The target is immunity protein 50 of a polymorphic toxin system from Flavobacterium, or possibly one domain of that protein. Its binding site is made mostly of strands and their neighbouring loops, and it mixes hydrophobic side chains with charged ones.

Target sequence: MTEKLIENYQDFGDALILNVEYKSNIDLSNNTFKSGISEVILIISCFNRLKENTREIIKIKFSDIEDFRFVKYDRMIMDTYIGKENEFYLIDFDPIISTDKNENWINKKNSNSELSIKFKNLHYEKIE

Starting binder, a 66-residue minibinder: GLEEEIEAVEKVIFLIIQAIEEIENSPDPDSPVNKIKLFVLRERLEETRAYLKQRQAKLAEQRANQ

The predicted pose of the binder on its target:
């Protein structure tokens, strides 16, 4: 699913974050706490780059959350860093943007990102 | 639907213009990274305006067929 998301929406350029939700999913009837039951849900207005830049609203559910950073994020997405390390993906909607030695646009993860998610799995769907 | 999409695209256009102005009014608008940001934003603005025109034409076509 992560690879399919990236193929369709790519850098999420010009996207607008409409909603951010974090669910701890703590079970009060259980005496044990398990890491990885948390979920993050994003609702995003974005262009589908594989469908002639059709504007869509999508819902992304991230599961098996290793790390989640969220500070007030009410601006348009300029670029997105997407990486994989071992079993985790990192998506950073607030990457560091710079230029390489040939003056090409490059990005890298931002340790102070205002919106980033490190996770194992995601599911997404178009919701109009 | 199509009307809501057009409203979202109009907001995107406004935000792109605002981002361009913020960079143009920054202390270092001619830096290599800001030159590339401006180039990309201006291309995105042109593309998004073209998309808006296409969607507005589709809405007018739908209303004419009612």
């Amino acid at each position: 699913m992560t690879e399919k998301l990236i193929e369709n929406y790519q850098d999420f350029g010009d996207a607008l974050i409409l909603n951010v939700e974090y669910k701890s999913n703590i079970d009060l009837s259980n005496n044990t706490f398990k890491s990885g039951i948390s979920e993050v849900i994003l609702i995003i207005s974005c262009f589908n780059r594989l469908k002639e830049n059709t504007r869509e609203i999508i819902k992304i559910k991230f599961s098996d959350i290793e790390d989640f950073r969220f500070v007030k994020y009410d601006r348009m997405i300029m670029d997105t860093y997407i990486g994989k390390e071992n079993e985790f993906y990192l998506i950073d909607f607030d990457p560091i943007i710079s230029t390489d030695k040939n003056e090409n646009w490059i990005n890298k993860k931002n340790s102070n990102s205002e919106l980033s998610i490190k996770f194992k799995n995601l599911h997404y769907e178009k919701i109009e | 639907g199509l009307e809501e999409e057009i409203e979202a695209v109009e907001k995107v256009i406004f935000l792109i213009i605002q981002a361009i102005e913020e960079i143009e009014n920054s202390p270092d608008p001619d830096s290599p990274v800001n030159k590339i940001k401006l180039f990309v934003l201006r291309e995105r603005l042109e593309e998004t305006r073209a998309y808006l025109k296409q969607r507005q034409a589709k809405l007018a076509e739908q209303r004419a067929n009612q």

All structures and changes in binding described here are computed, with none measured in the laboratory.

The binder meets the site with two helices. The first lies against the target's Asp14, Leu16, Arg55 and Met76. The second runs from the target's Ile97 and Trp105, past Met78, Asp11 and Asp14, to Phe47 and Arg55. Each round makes substitutions in the best design so far, called the template, and is compared with it.

We begin in the second helix with Ile36 to Ala and Lys37 to Glu. Predicted binding is much weaker. In the template, Ile36 rests on the target's Glu103 and Trp105, and Lys37 lies against its Ile97 and Trp105. The variant cannot be placed reliably, so its contacts are unknown. Both new side chains are shorter and probably cover less of the tryptophan, but we cannot divide the blame between them.

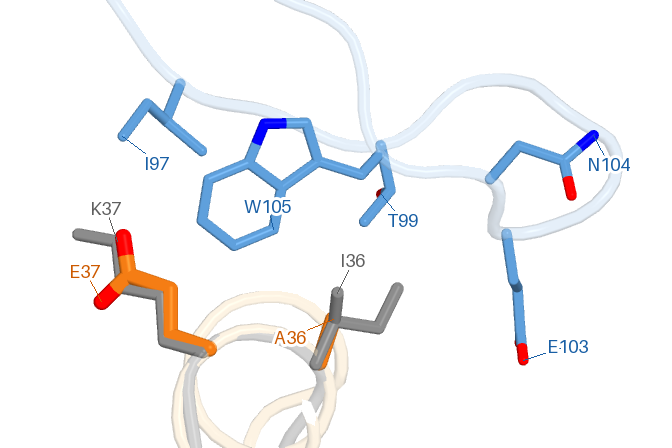
Ile36 to Ala and Lys37 to Glu, overlaid on the earlier pose near the target's Ile97, Glu103 and Trp105, with old side chains gray, new ones orange and target residues blue. Each close-up shows one of several predicted models, with close polar atoms joined by dashes; the discussion ignores those that don't recur across predictions.

The second round combines Ala8 to Gly with Ile16 to Leu in the first helix. The modelled interface deteriorates, and the pose becomes uncertain. Ala8 only grazes the target's Ser45, while Ile16 sits against its Met76. Glycine tends to destabilize a helix, and leucine reshapes a hydrophobic contact. This round alone cannot say which matters.

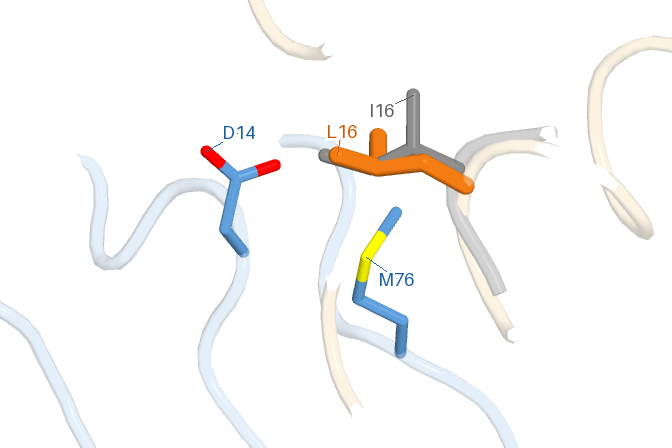
Ile16 to Leu beside the target's Asp14 and Met76.

Next comes Val33 to Ala, which weakens predicted binding sharply. Val33, in the second helix, nestles against the target's Ile97 and Ser98, and the alanine variant has no dependable pose. Since only two methyl groups are removed, we can infer that this small hydrophobic contact helps to seat the helix.

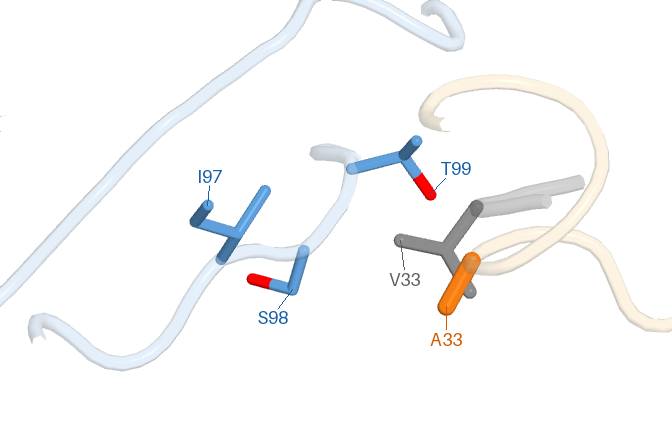
Val33 to Ala beside the target's Ile97, Ser98 and Thr99.

With Glu4 to Arg, near the start of the first helix, the modelled interface improves. The glutamate has no consistent partner, whereas the arginine forms a salt bridge with the target's Glu128. Reversing the charge plausibly turns a mild repulsion into an attraction, although the binder's Tyr51 stops packing against the target's Arg55. Arg4 enters the template.

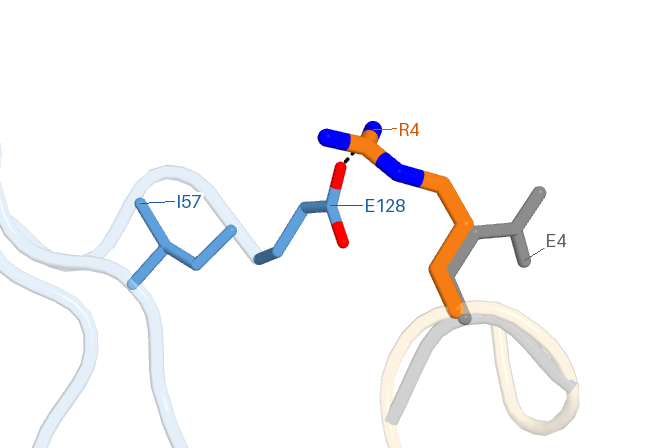
Glu4 to Arg with the target's Ile57 and Glu128.

Round five introduces two aromatic residues, Leu15 to Tyr and Leu41 to Trp. Predicted binding is about the same. Tyr15 keeps the leucine's contacts with the target's Leu16 and Met76, and Trp41 touches the target's Met76 as well as the original partner, Met78. Other contacts shift: the binder's Val12, for example, trades the target's Asp14 and Leu16 for Phe47 and Met76. The extra bulk seems to rearrange the packing without net benefit, and neither substitution is kept.

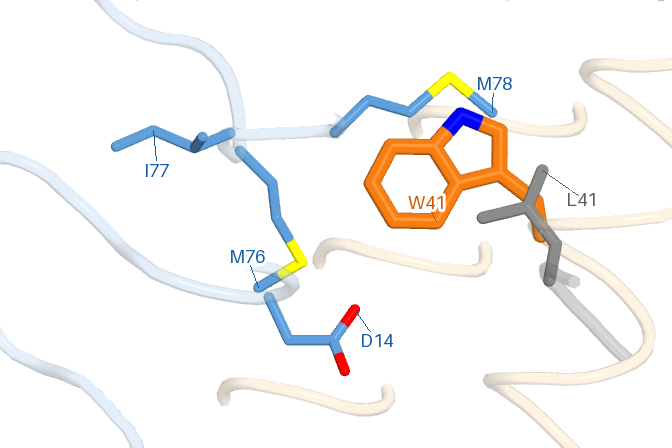
Leu41 to Trp beside the target's Met76, Ile77 and Met78.

Pro32 to Ala, at the start of the second helix, leaves the modelled interface essentially level. The proline brushes the target's Thr99 and Glu103, and the alanine brushes only Thr99. The binder's Ile36 also loses touch with the target's Asn104. These peripheral contacts appear to count for little, and Pro32 stays.

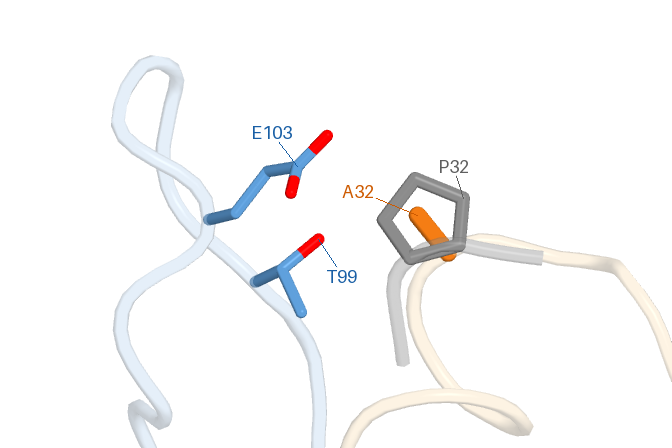
Pro32 to Ala near the target's Thr99 and Glu103.

At the same position, Pro32 to Arg gives weaker predicted binding. The arginine makes more contact than the proline, packing against the target's Thr99 and Glu103 and hydrogen bonding to Thr99 and the backbone of Asp100. However, the binder's Val33 comes away from the target's Ile97 and Ser98. Given the result of shortening Val33, that loss probably outweighs the new bonds. A substitution must be judged by what it does to its neighbours too.

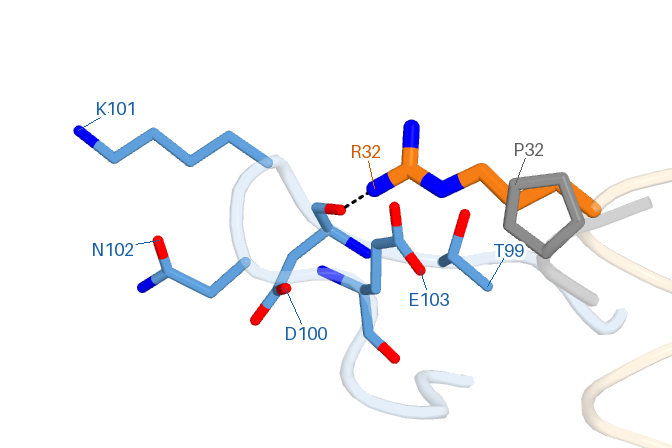
Pro32 to Arg beside the target's Thr99, Asp100 and Glu103.

Back in the first helix, Leu15 to Met makes no appreciable difference to predicted binding. Methionine retains the contacts with the target's Leu16 and Met76 and also reaches its Arg75. Together with the tyrosine variant, this suggests that position 15 accepts several shapes of largely nonpolar side chain. The template keeps its leucine.

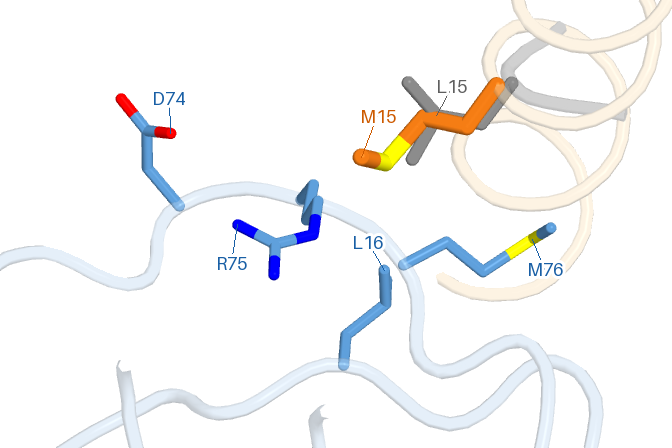
Leu15 to Met among the target's Leu16, Arg75 and Met76.

The modelled interface holds steady after Gly1 to Val. Neither residue makes a lasting contact with the target from this loop position at the tip of the chain, so the added hydrophobic group has nothing to rest on. It is not adopted.

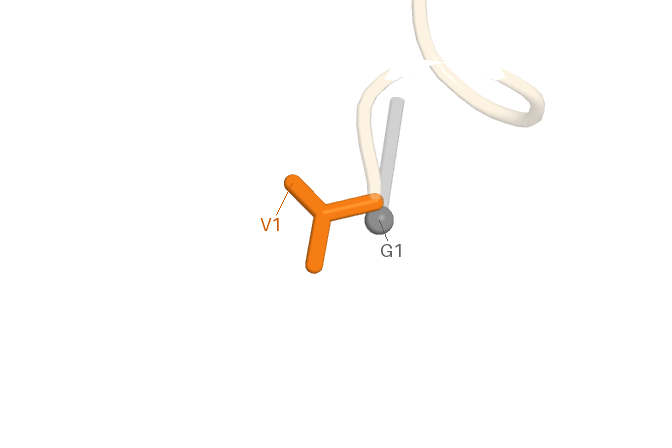
Gly1 to Val, with no target residue close enough to be drawn.

Round ten substitutes Glu5 to Phe in the first helix, and the modelled interface deteriorates severely. Glu5 lies against the target's Arg55, while the phenylalanine variant finds no convincing pose. No salt bridge is seen in the template, but a flexible, negative side chain probably suits the neighbourhood of that arginine better than a rigid, bulky ring.

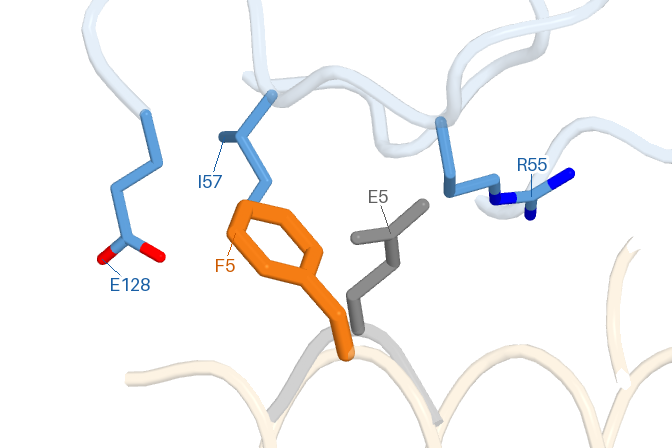
Glu5 to Phe near the target's Arg55, Ile57 and Glu128.

Arg44 to Leu and Thr48 to Phe come together in the second helix. Predicted binding is far weaker, and the binder's placement is uncertain. Arg44 forms salt bridges with the target's Asp11 and Asp14 and a hydrogen bond to the backbone of its Met78, none of which a leucine side chain can supply. Thr48 only skims the target's Asp14 and Phe47, so a large ring there could cause crowding. Either substitution, or both, may be responsible.

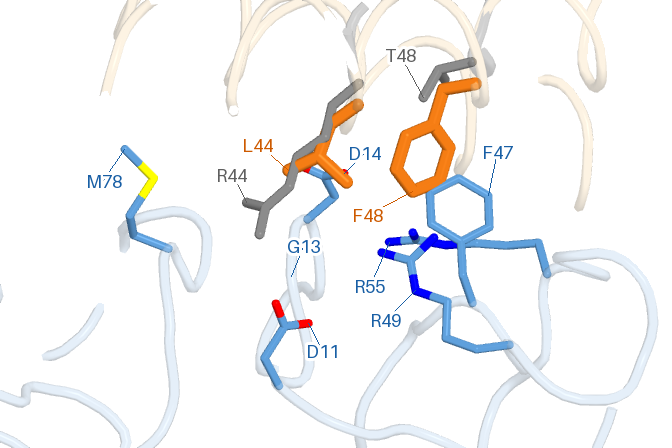
Arg44 to Leu and Thr48 to Phe, overlaid on the earlier pose near the target's Asp11, Asp14, Phe47 and Met78.

Round twelve pairs Arg44 to Lys with Tyr51 to Ser. The modelled interface deteriorates greatly, leaving no trustworthy pose. Lysine preserves the charge but lacks the broad guanidinium group that lets arginine engage several partners at once. Tyr51 packs against the target's Phe47, Asn53 and Thr54 and hydrogen bonds to the backbone of its Arg55, a reach that serine cannot match. Because both change together, we cannot tell whether lysine alone would be tolerated.

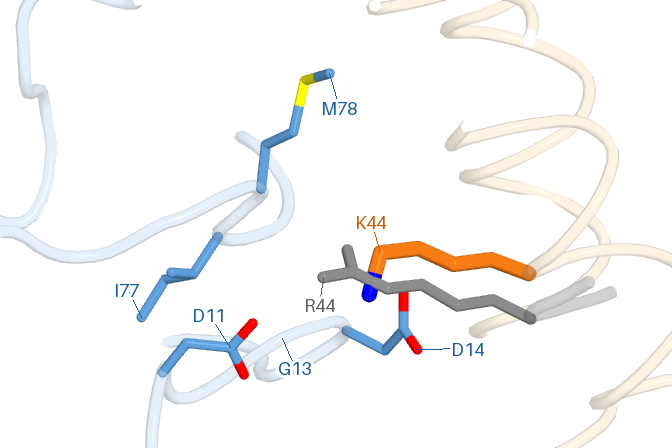
Arg44 to Lys beside the target's Asp11, Asp14 and Met78.

Two first-helix residues grow with Val12 to Ile and Ile16 to Trp, and predicted binding becomes much weaker. Val12 fits against the target's Asp14 and Leu16, and Ile16 against its Asp14 and Met76. The variant has no reliable pose to inspect, but the combined bulk may exceed the room available in this central part of the interface.

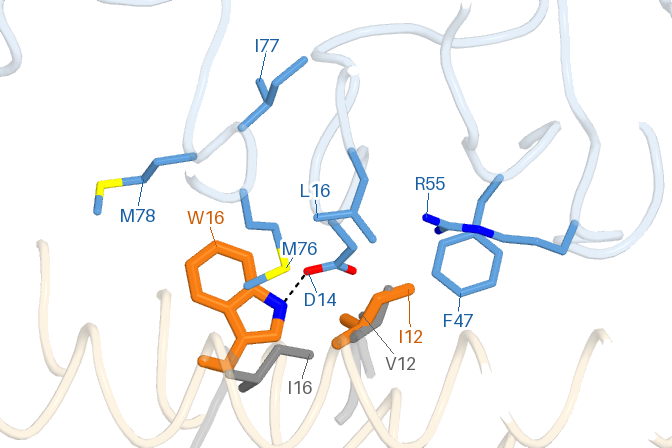
Val12 to Ile and Ile16 to Trp near the target's Asp14, Leu16 and Met76.

In the same helix, Ala8 to Leu with Ile16 to Leu gives stronger predicted binding. Where alanine hardly reaches the target's Ser45, Leu8 packs against both Ser45 and Ile57. The binder's new Leu16 keeps the contacts with the target's Asp14 and Met76, and its Tyr51 regains packing against the target's Arg55. Recall that leucine at 16 also appeared in round two, alongside glycine at 8. The contrast points to filling the space at position 8 as the likelier benefit, though neither substitution is tested alone and the template has since acquired Arg4. Both leucines are carried forward.

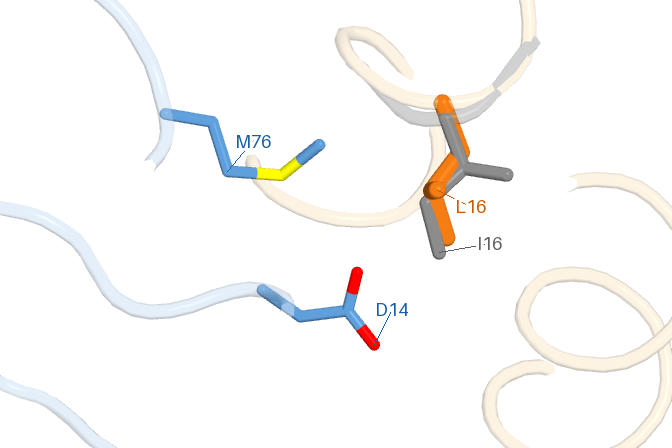
Ile16 to Leu with the target's Asp14 and Met76.

Round fifteen makes Phe39 to Val and Glu47 to Lys in the second helix. The modelled interface improves. Neither position touches the target consistently, before or after, so the contacts do not explain the gain. An effect on the binder's own structure or overall charge is possible but remains conjecture. Both substitutions join the template.

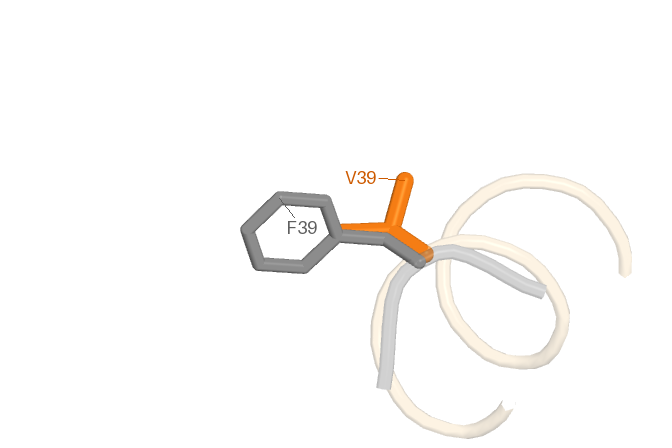
Phe39 to Val, with no target residue near enough to be shown.

Lys37 to Arg and Val40 to Thr, also in the second helix, make predicted binding far weaker. Both positions still touch the target's Trp105, but Arg37 lacks the lysine's contact with the target's Ile97. Threonine has nearly the shape of valine, yet puts a hydroxyl in place of a methyl group beside the tryptophan. Each change plausibly erodes the hydrophobic packing, showing how costly a pair of conservative substitutions can be.

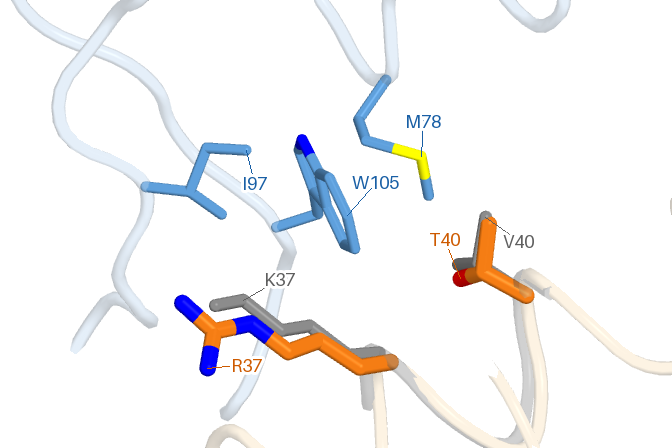
Lys37 to Arg and Val40 to Thr beside the target's Ile97 and Trp105.

With the binder's Leu16 to Gln and Pro32 to Val, the modelled interface deteriorates markedly. Gln16 still touches the target's Asp14 and Met76 and adds a hydrogen bond to Asp14, while Val32 sits more fully against the target's Thr99 and Glu103 than proline does. Meanwhile the binder's Arg44 loses its salt bridge with Asp14, and its Lys11 leaves the target's Leu16. The glutamine may compete with Arg44 for the aspartate, although a contribution from Val32 cannot be excluded. Neither is retained.

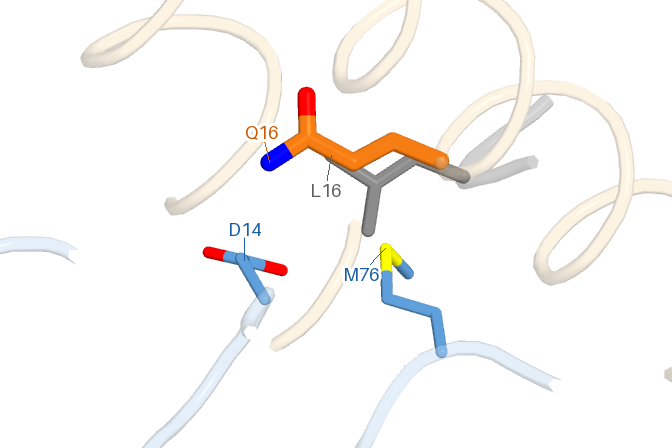
The binder's Leu16 to Gln beside the target's Asp14 and Met76.

The best design is therefore the template from round fifteen, carrying Glu4 to Arg, Ala8 to Leu, Ile16 to Leu, Phe39 to Val and Glu47 to Lys. Its predicted binding is much stronger than that of the starting binder, and its interface is modelled with confidence. In this structure Arg4 and Leu8 both pack against the target's Ile57. The salt bridge to Glu128 is no longer seen, so it is an uncertain explanation for the value of Arg4.

Final binder sequence: GLEREIELVEKVIFLLIQAIEEIENSPDPDSPVNKIKLVVLRERLEKTRAYLKQRQAKLAEQRANQ

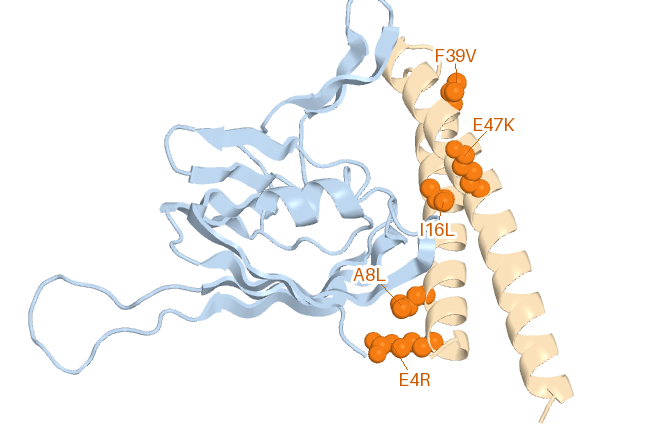
The whole final complex, with the target pale blue, the binder pale orange and side chains that differ from the start shown as orange spheres.

What does this target want from a binder? On the first helix, the predictions favor arginine at 4 and leucine at 8 beside the target's Ile57, glutamate at 5 against its Arg55, and moderately sized aliphatic residues at 12 and 16 over its Asp14, Leu16 and Met76. On the second helix, they favor Val33, Ile36, Lys37 and Val40 covering the target's Ile97 and Trp105, Arg44 bridging its Asp11 and Asp14, and Tyr51 lying against its Phe47 and Arg55. Much of this evidence comes from paired substitutions, so it supports groups of residues more firmly than individual ones.

Binder positions 1, 15 and 41 appear more permissive. The predictions argue against shrinking or adding polarity to the side chains around the target's Ile97 and Trp105, against large rings at binder positions 5 and 16, and against new hydrogen bonds that come at the expense of the binder's Val33 packing or Arg44 salt bridges.